The binder covered a mostly helical patch on a GNAT-family acetyltransferase from Methanosarcina acetivorans, where nonpolar side chains lay among charged ones. The binder itself was a 76-residue miniprotein.

Target sequence: MIDMFPMEKGEEQETYELIVRVFHKYVAPVYSENGVARFLGMLSPEGLSEMNNGKNSFVIVARDQSKIIGMISVINDSHIALFFVSPRYQGKGIGKNILDEAIKNCLNRNPELSAVTVSSSPNSKSFYEEAGFEVIGNEINEEGLRFTPMRKLLRQ

Starting binder sequence: GKEEERELLLFLMKSARINLKQQLDRIKRERERVKKEGGGILTYEEIFYFLSQEVFVKRRFKRKMKSLKRKLKELN

Backbone model:
């Protein structure tokens, strides 16, 4: 049974550790050391706390009993900033459920929202396309990080 | 296991060292740009600003490395 809730005070370190473990094993090997260092240099438990307590941002965690197994963060109440799911839980629809919960939360916070956006890694592009996102620009390679801007239009 | 955790900690330490160099290089480039735009000199306030940025980045790095080294030690 997977529960999805806003990240609570005290969960920042565990959420951070989920991100770094998934990143280290499955993401870092396909990026340059410089890109890896830039991503990890921007990531911290304190930064996750600031994001979760921000005026227009939030963090949702997915928990299997006592363990955090997935997370998603949103900034500007509309832009997916971080999205990580433990590999053991991938391919079971859990990522889609986390994404749907985040979008629901965006709409609760801004009922007039017309779209959500993401800067997709190459490996996540098909996931977002299946979730109804469309590419809205060319792939960007910036300081060793590669991403493609994508957007999902919400019902108006 | 212990081996996987050790590998993760070493990875994070290596990445932190690279990030420190990236941040110091950024500060150096910005300092040189400001100096060039200012006719080859820096004002006293500019000198203080860039020294403060360097101190902040180095202190943050030292704290991160201390934490990682402590965790690595505890695995043994």

All structures and effects described here came from computation, not experiment.

At the start, the binder's first helix laid Leu8 against target Arg21 and His24, Leu12 against Val20, and Phe11 against Phe23, His24, Ala28, Val36 and Leu40. Binder Glu5 and Lys14 formed salt bridges with target Arg21 and Glu33. Farther along, binder Ile18 rested on Glu33 and Ala37, while Asn19 and Gln22 hydrogen-bonded to the target backbone at Ala37 and Asn34. Each mutant was built on, and compared with, the best design so far, called the reference.

Modeling suggested that F11V with K14E greatly loosened binding. The mutant had no reliable placement on the target, so only the old contacts offered clues. Valine was probably too short to span the five target residues around binder Phe11, and glutamate put a negative charge where Lys14 had paired with target Glu33.

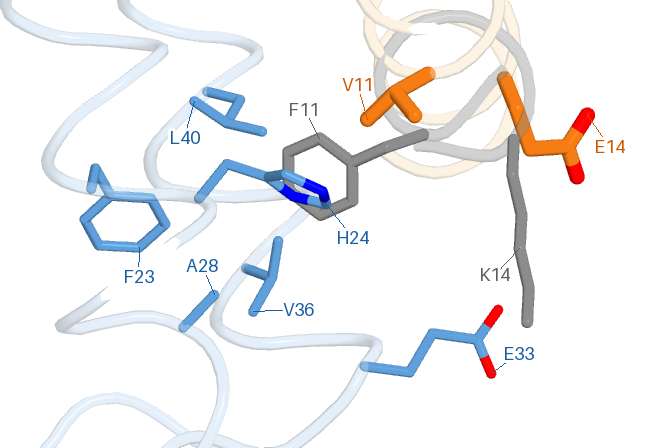
F11V and K14E near target Phe23, His24, Glu33 and Leu40, with old side chains gray, new ones orange and target residues blue. Each close-up shows one of several predicted models, with close polar atoms joined by dashes; the description keeps to bonds found in a majority of the models.

For F11L with N19S, the computed outcome was strongly negative, and no dependable complex emerged. Leucine kept binder position 11 nonpolar but lacked the broad face of a ring. Serine, shorter than asparagine, may have been unable to reach the backbone of target Ala37.

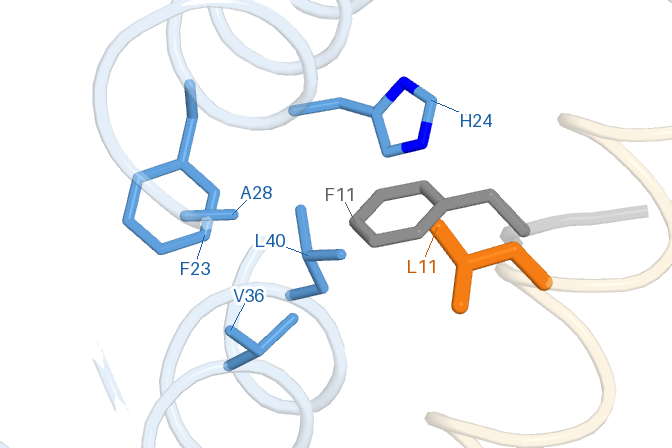
F11L among target Phe23, His24, Ala28, Val36 and Leu40.

The L8S and K64L mutant was predicted to be much weaker, and its position on the target was uncertain. Binder Leu8 had covered target Arg21 and His24, which a small polar serine could hardly do. Lys64, on the binder's second helix, had only grazed target Leu40, so position 8 was the likelier cause, though the two were not separated.

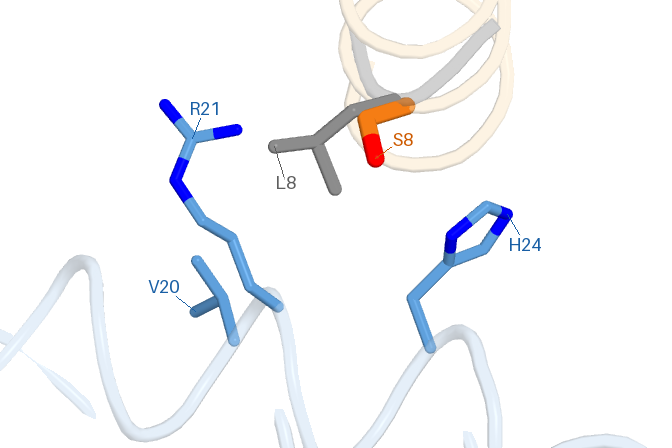
L8S near target Val20, Arg21 and His24, with the mutant laid onto the reference pose.

With F11W and S15H, predicted engagement with the target was enhanced, and this mutant became the reference. Binder Trp11 met the same five target residues as phenylalanine had, with a larger ring system. Ser15 had only brushed target Val36, Ala37 and Leu40, whereas His15 packed against all three and Glu33. Binder Leu12 also gained contact with Leu40. Together the larger side chains seemed to fill spare room at the interface.

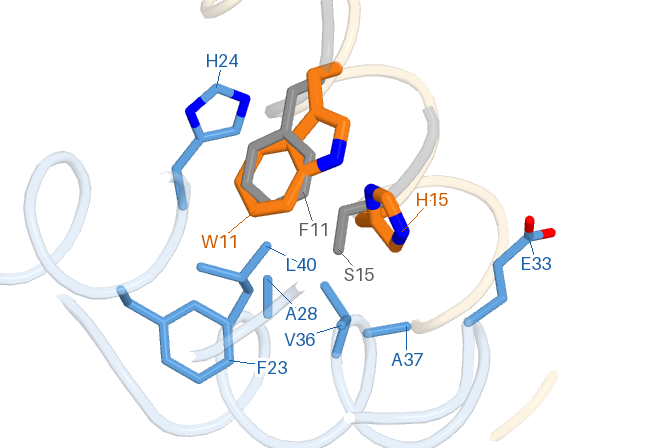
F11W and S15H with target Phe23, His24, Glu33, Val36, Ala37 and Leu40.

The model indicated that W11T with K14F loosened binding sharply, leaving no trustworthy arrangement of the two proteins. Threonine offered little of the surface that binder Trp11 had spread between target Phe23 and Leu40, and phenylalanine could not replace the salt bridge to target Glu33.

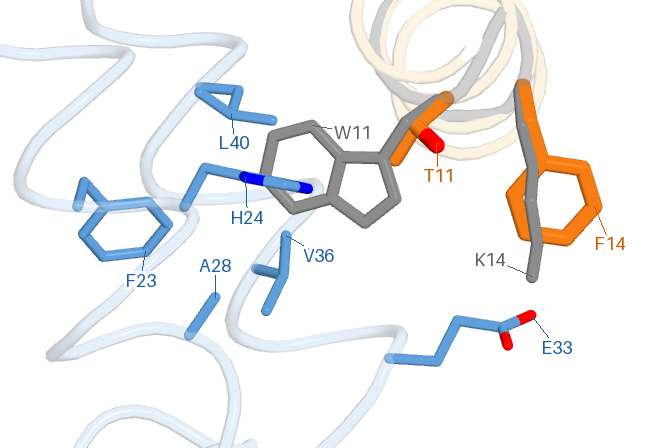
W11T and K14F near target Phe23, Glu33, Val36 and Leu40, with the mutant laid onto the reference pose.

Q22E with R60Y gave a strongly unfavorable prediction, again without a settled complex. The amide of binder Gln22 could donate a hydrogen bond to the backbone of target Asn34, which a charged glutamate could not. Binder Arg60 had made only glancing contact with target Gly41, so the contacts said little about the tyrosine's part.

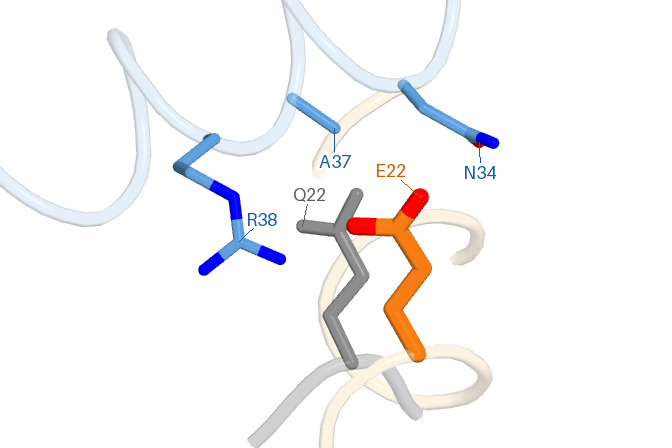
Q22E beside target Asn34, Ala37 and Arg38.

The computed verdict on L8F with L12W was beneficial, and both edits entered the reference. Binder Phe8 kept leucine's contacts with target Arg21 and His24 and added Val20. Trp12 stayed on Val20 but exchanged Leu40 for target Tyr16, and binder Arg60 gained a hydrogen bond to the backbone of target Leu43. The two rings now shared Val20, plausibly shielding this nonpolar patch better than the leucines had.

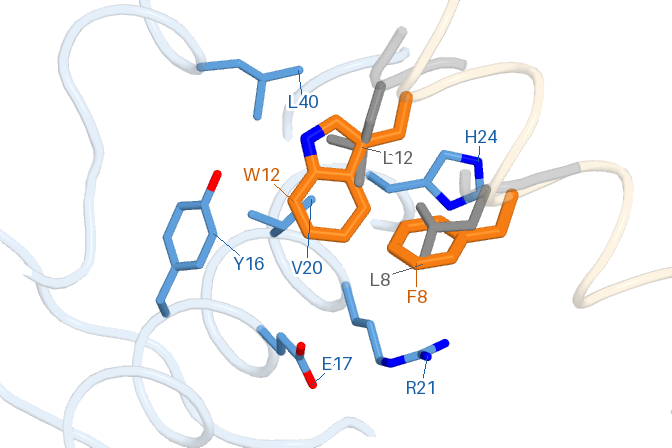
L8F and L12W with target Tyr16, Val20, Arg21, His24 and Leu40.

Taking on F8W and K14V was expected to impair engagement severely, and the binder could not be placed with confidence. Tryptophan may have been too bulky for the spot that binder Phe8 occupied on target Val20, Arg21 and His24. However, valine also removed the charge facing target Glu33, so a size limit at position 8 remained a guess.

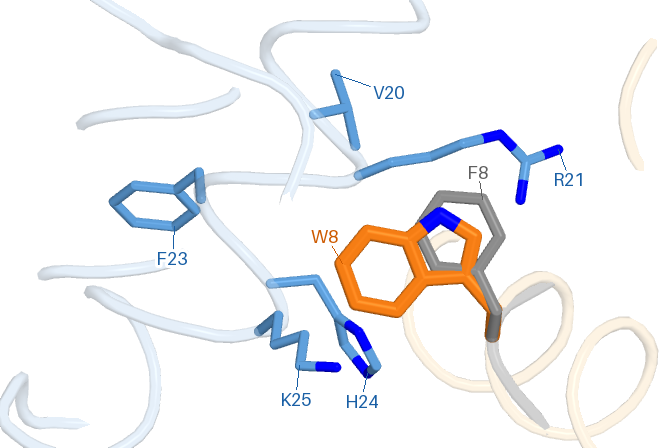
F8W near target Val20, Arg21, Phe23, His24 and Lys25, with the mutant laid onto the reference pose.

The modeled complex suggested that N19Y with K71R tightened binding, and the pair was carried forward. Binder Tyr19 gave up asparagine's backbone hydrogen bond but lay across target Ala37, Arg38 and Gly41, where glycine's lack of a side chain probably left room for a ring. On the second helix, Arg71 kept the salt bridge that lysine had made with target Glu17, despite coming near the like-charged target Arg21. Binder Lys64 gained a hydrogen bond to target Tyr16, while Arg60 lost its bond to Leu43 and was now bonded to the backbone of Gly41.

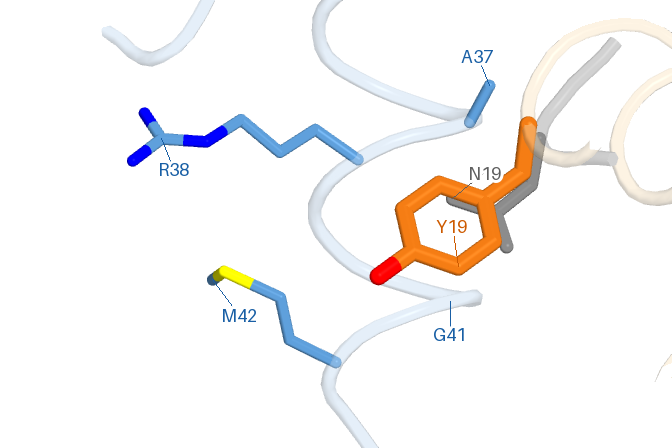
N19Y with target Ala37, Arg38, Gly41 and Met42.

For W11F with Y19E, the calculation came out strongly negative and yielded no credible binding mode. Phenylalanine had served at binder position 11 in the starting design, which cast some suspicion on the glutamate, a poor substitute for a ring lying over target Ala37 and Gly41. Shrinking Trp11 could have contributed too.

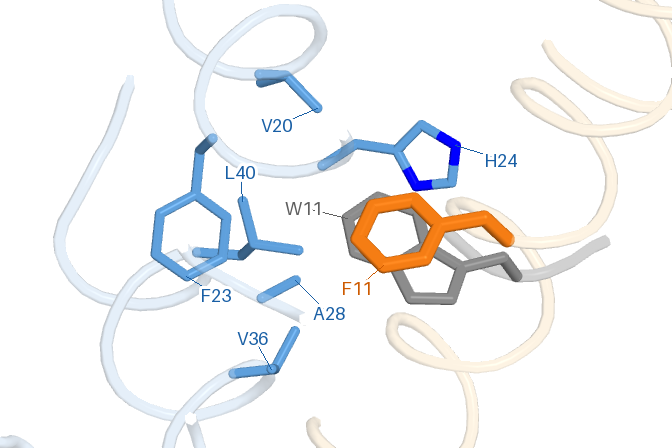
W11F among target Val20, Phe23, His24, Val36 and Leu40.

The W12L and H15R mutant was judged highly detrimental to predicted binding. Binder Leu12 lost target Tyr16 and scarcely reached Val20. Arg15 formed a salt bridge with target Glu33 and still met Val36 and Leu40, but left Ala37. Binder Ile18 and Tyr19 also came off Ala37, and Trp11 off Val36. A new charge pair evidently did not make up for so much lost packing.

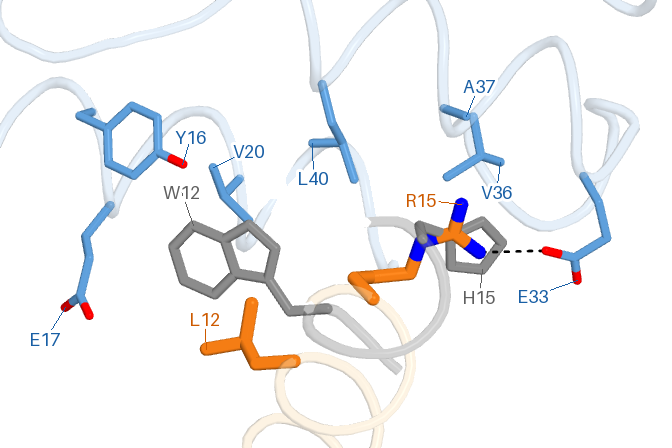
H15R and W12L with target Tyr16, Val20, Glu33, Val36, Ala37 and Leu40.

With Q22D and R60H, engagement was predicted to be impaired, though less drastically. Neither shorter side chain held a consistent contact, so the binder lost its hydrogen bonds to the target backbone at Asn34 and Gly41. Binder Arg26 picked up a salt bridge with target Glu143 but also approached the positive Arg38. Reach seemed to matter at one or both edited positions.

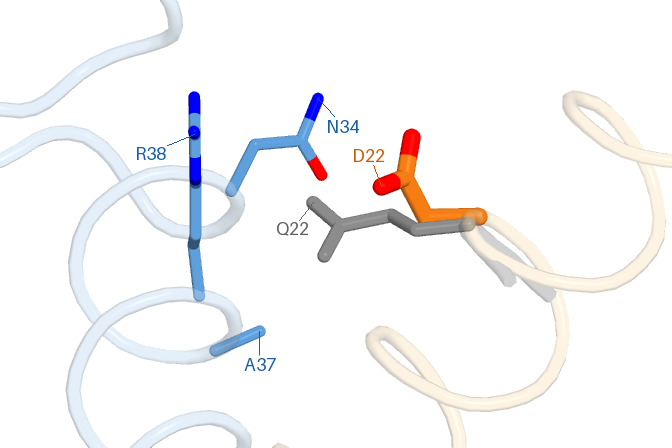
Q22D beside target Asn34, Ala37 and Arg38.

Modeling suggested that F8L with L12 restored by W12L loosened binding. Binder Leu8 no longer reached target Val20, and Leu12 traded Tyr16 for Leu40. Binder Lys64 switched its hydrogen bond from Tyr16 to the backbone of Leu40, and Ile18 gained contact with target Glu33. This reversal supported the value of the aromatic pair without showing which ring mattered more.

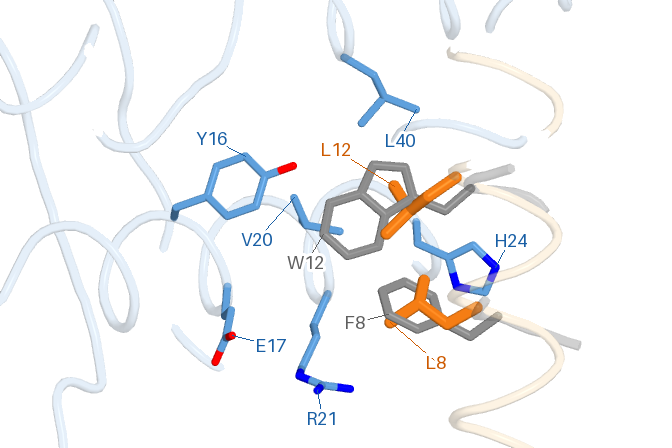
F8L and W12L with target Tyr16, Val20, Arg21, His24 and Leu40.

The computed effect of I18G with K64M was a large loss. Binder Gly18 hardly touched target Ala37, and Met64 could not keep lysine's hydrogen bond to target Tyr16. Binder His15 lost Glu33 and Ala37, and Tyr19 also lost Ala37. New contacts from binder Gln22, Gln23 and Arg60 to target Ala37, Gly41 and Glu46, respectively, did not compensate. Glycine may also have made the helix less stable.

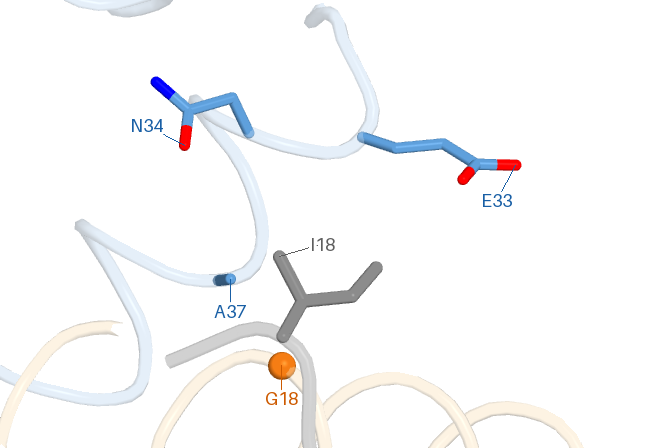
I18G near target Glu33, Asn34 and Ala37.

The predicted verdict on K14Y with Y19Q was strongly detrimental. Binder Tyr14 packed against target Glu33 and hydrogen-bonded to it, but offered no opposite charge. Gln19 retained only Gly41 of the three target residues that tyrosine had covered. Although binder Trp11 gained target Val20, His15 lost Ala37 and Leu40, and Lys64 lost Tyr16, suggesting that the binder had shifted.

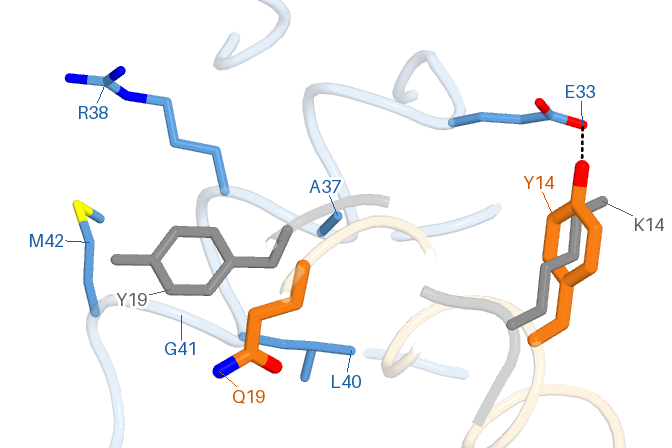
Y19Q and K14Y with target Glu33, Ala37, Arg38 and Gly41.

Taking on Y19M and R60Q was expected to weaken engagement greatly. Binder Met19 kept target Ala37 and Gly41 but missed Arg38, and Gln60 had no lasting partner in place of the Gly41 backbone. Binder His15 again came off Ala37 and Leu40, while Trp11 gained Val20 and Ile18 gained Glu33. A flexible chain may have supported this end of the interface less well than a flat ring.

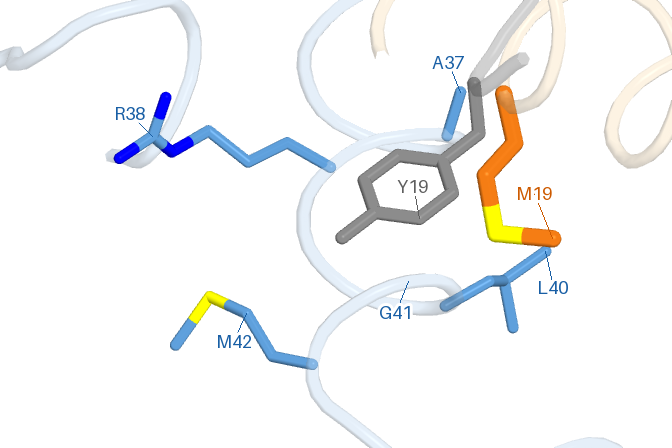
Y19M with target Ala37, Arg38, Leu40 and Gly41.

The model indicated that W12Y with I18H loosened binding greatly, with no convincing complex to inspect. Tyrosine might have covered target Tyr16 and Val20 less fully than binder Trp12, and histidine brought polar atoms to the spot where Ile18 had met the methyl group of target Ala37. The old contacts did not readily explain so large a loss.

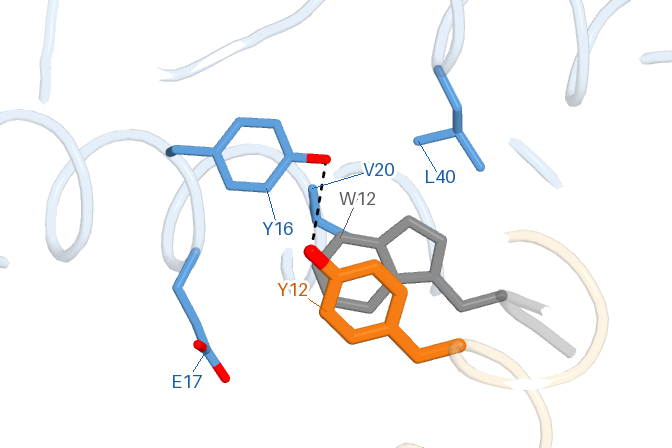
W12Y near target Tyr16, Glu17, Val20 and Leu40.

For W11L with R60I, the computed outcome was strongly negative, and the binder found no definite position. Leucine presumably underfilled the space that binder Trp11 had occupied among target Phe23, His24, Val36 and Leu40. Isoleucine's side chain could not hydrogen-bond to the backbone of target Gly41.

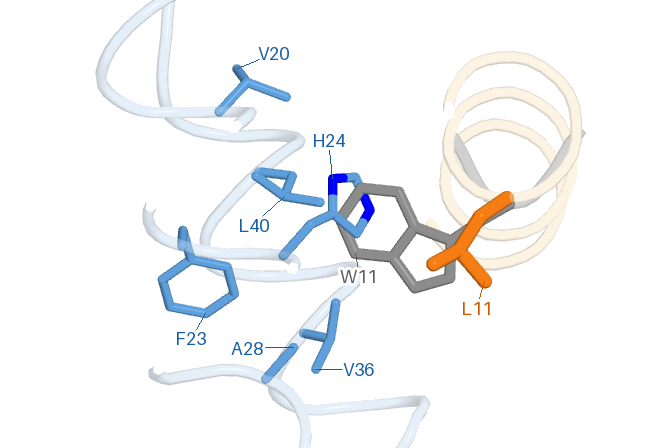
W11L among target Phe23, His24, Val36 and Leu40.

The best design overall was therefore the reference carrying L8F, F11W, L12W, S15H, N19Y and K71R. It had a confidently modeled interface and was predicted to bind far better than the start.

Final binder sequence: GKEEEREFLLWWMKHARIYLKQQLDRIKRERERVKKEGGGILTYEEIFYFLSQEVFVKRRFKRKMKSLKRRLKELN

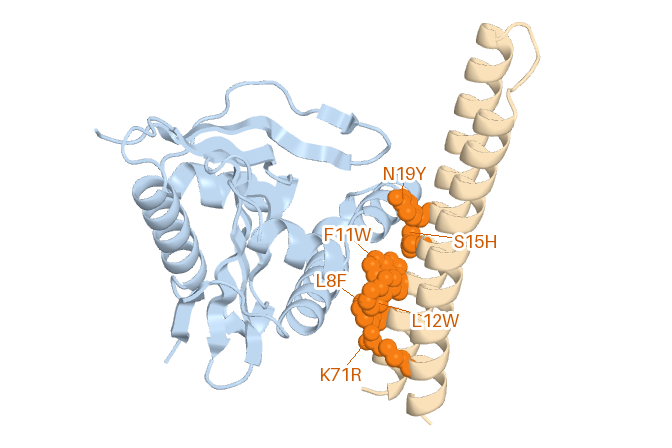
The whole final complex, with the target pale blue, the binder pale orange and side chains that differ from the start as orange spheres.

Since edits always came in pairs, the preferences at single positions remained inferences. Above all, the predictions favored rings along the binder's first helix: Phe8 and Trp12 around target Val20, Trp11 against Phe23, His24, Val36 and Leu40, His15 over Val36, Ala37 and Leu40, and Tyr19 across Ala37, Arg38 and Gly41. A nonpolar Ile18 completed the cover of target Ala37.

Around that core, they favored keeping a positive Lys14 opposite target Glu33, and long hydrogen-bond donors at binder positions 22, 60 and 64 for the Asn34 backbone, the Gly41 backbone and Tyr16. Binder Glu5 and Arg71 supplied opposite charges for target Arg21 and Glu17. The changes to avoid, by these predictions, were a nonaromatic residue at binder position 11, loss of the charge at 14, acidic residues at 19 or 22, and new polar contacts gained at the cost of packing on target Ala37.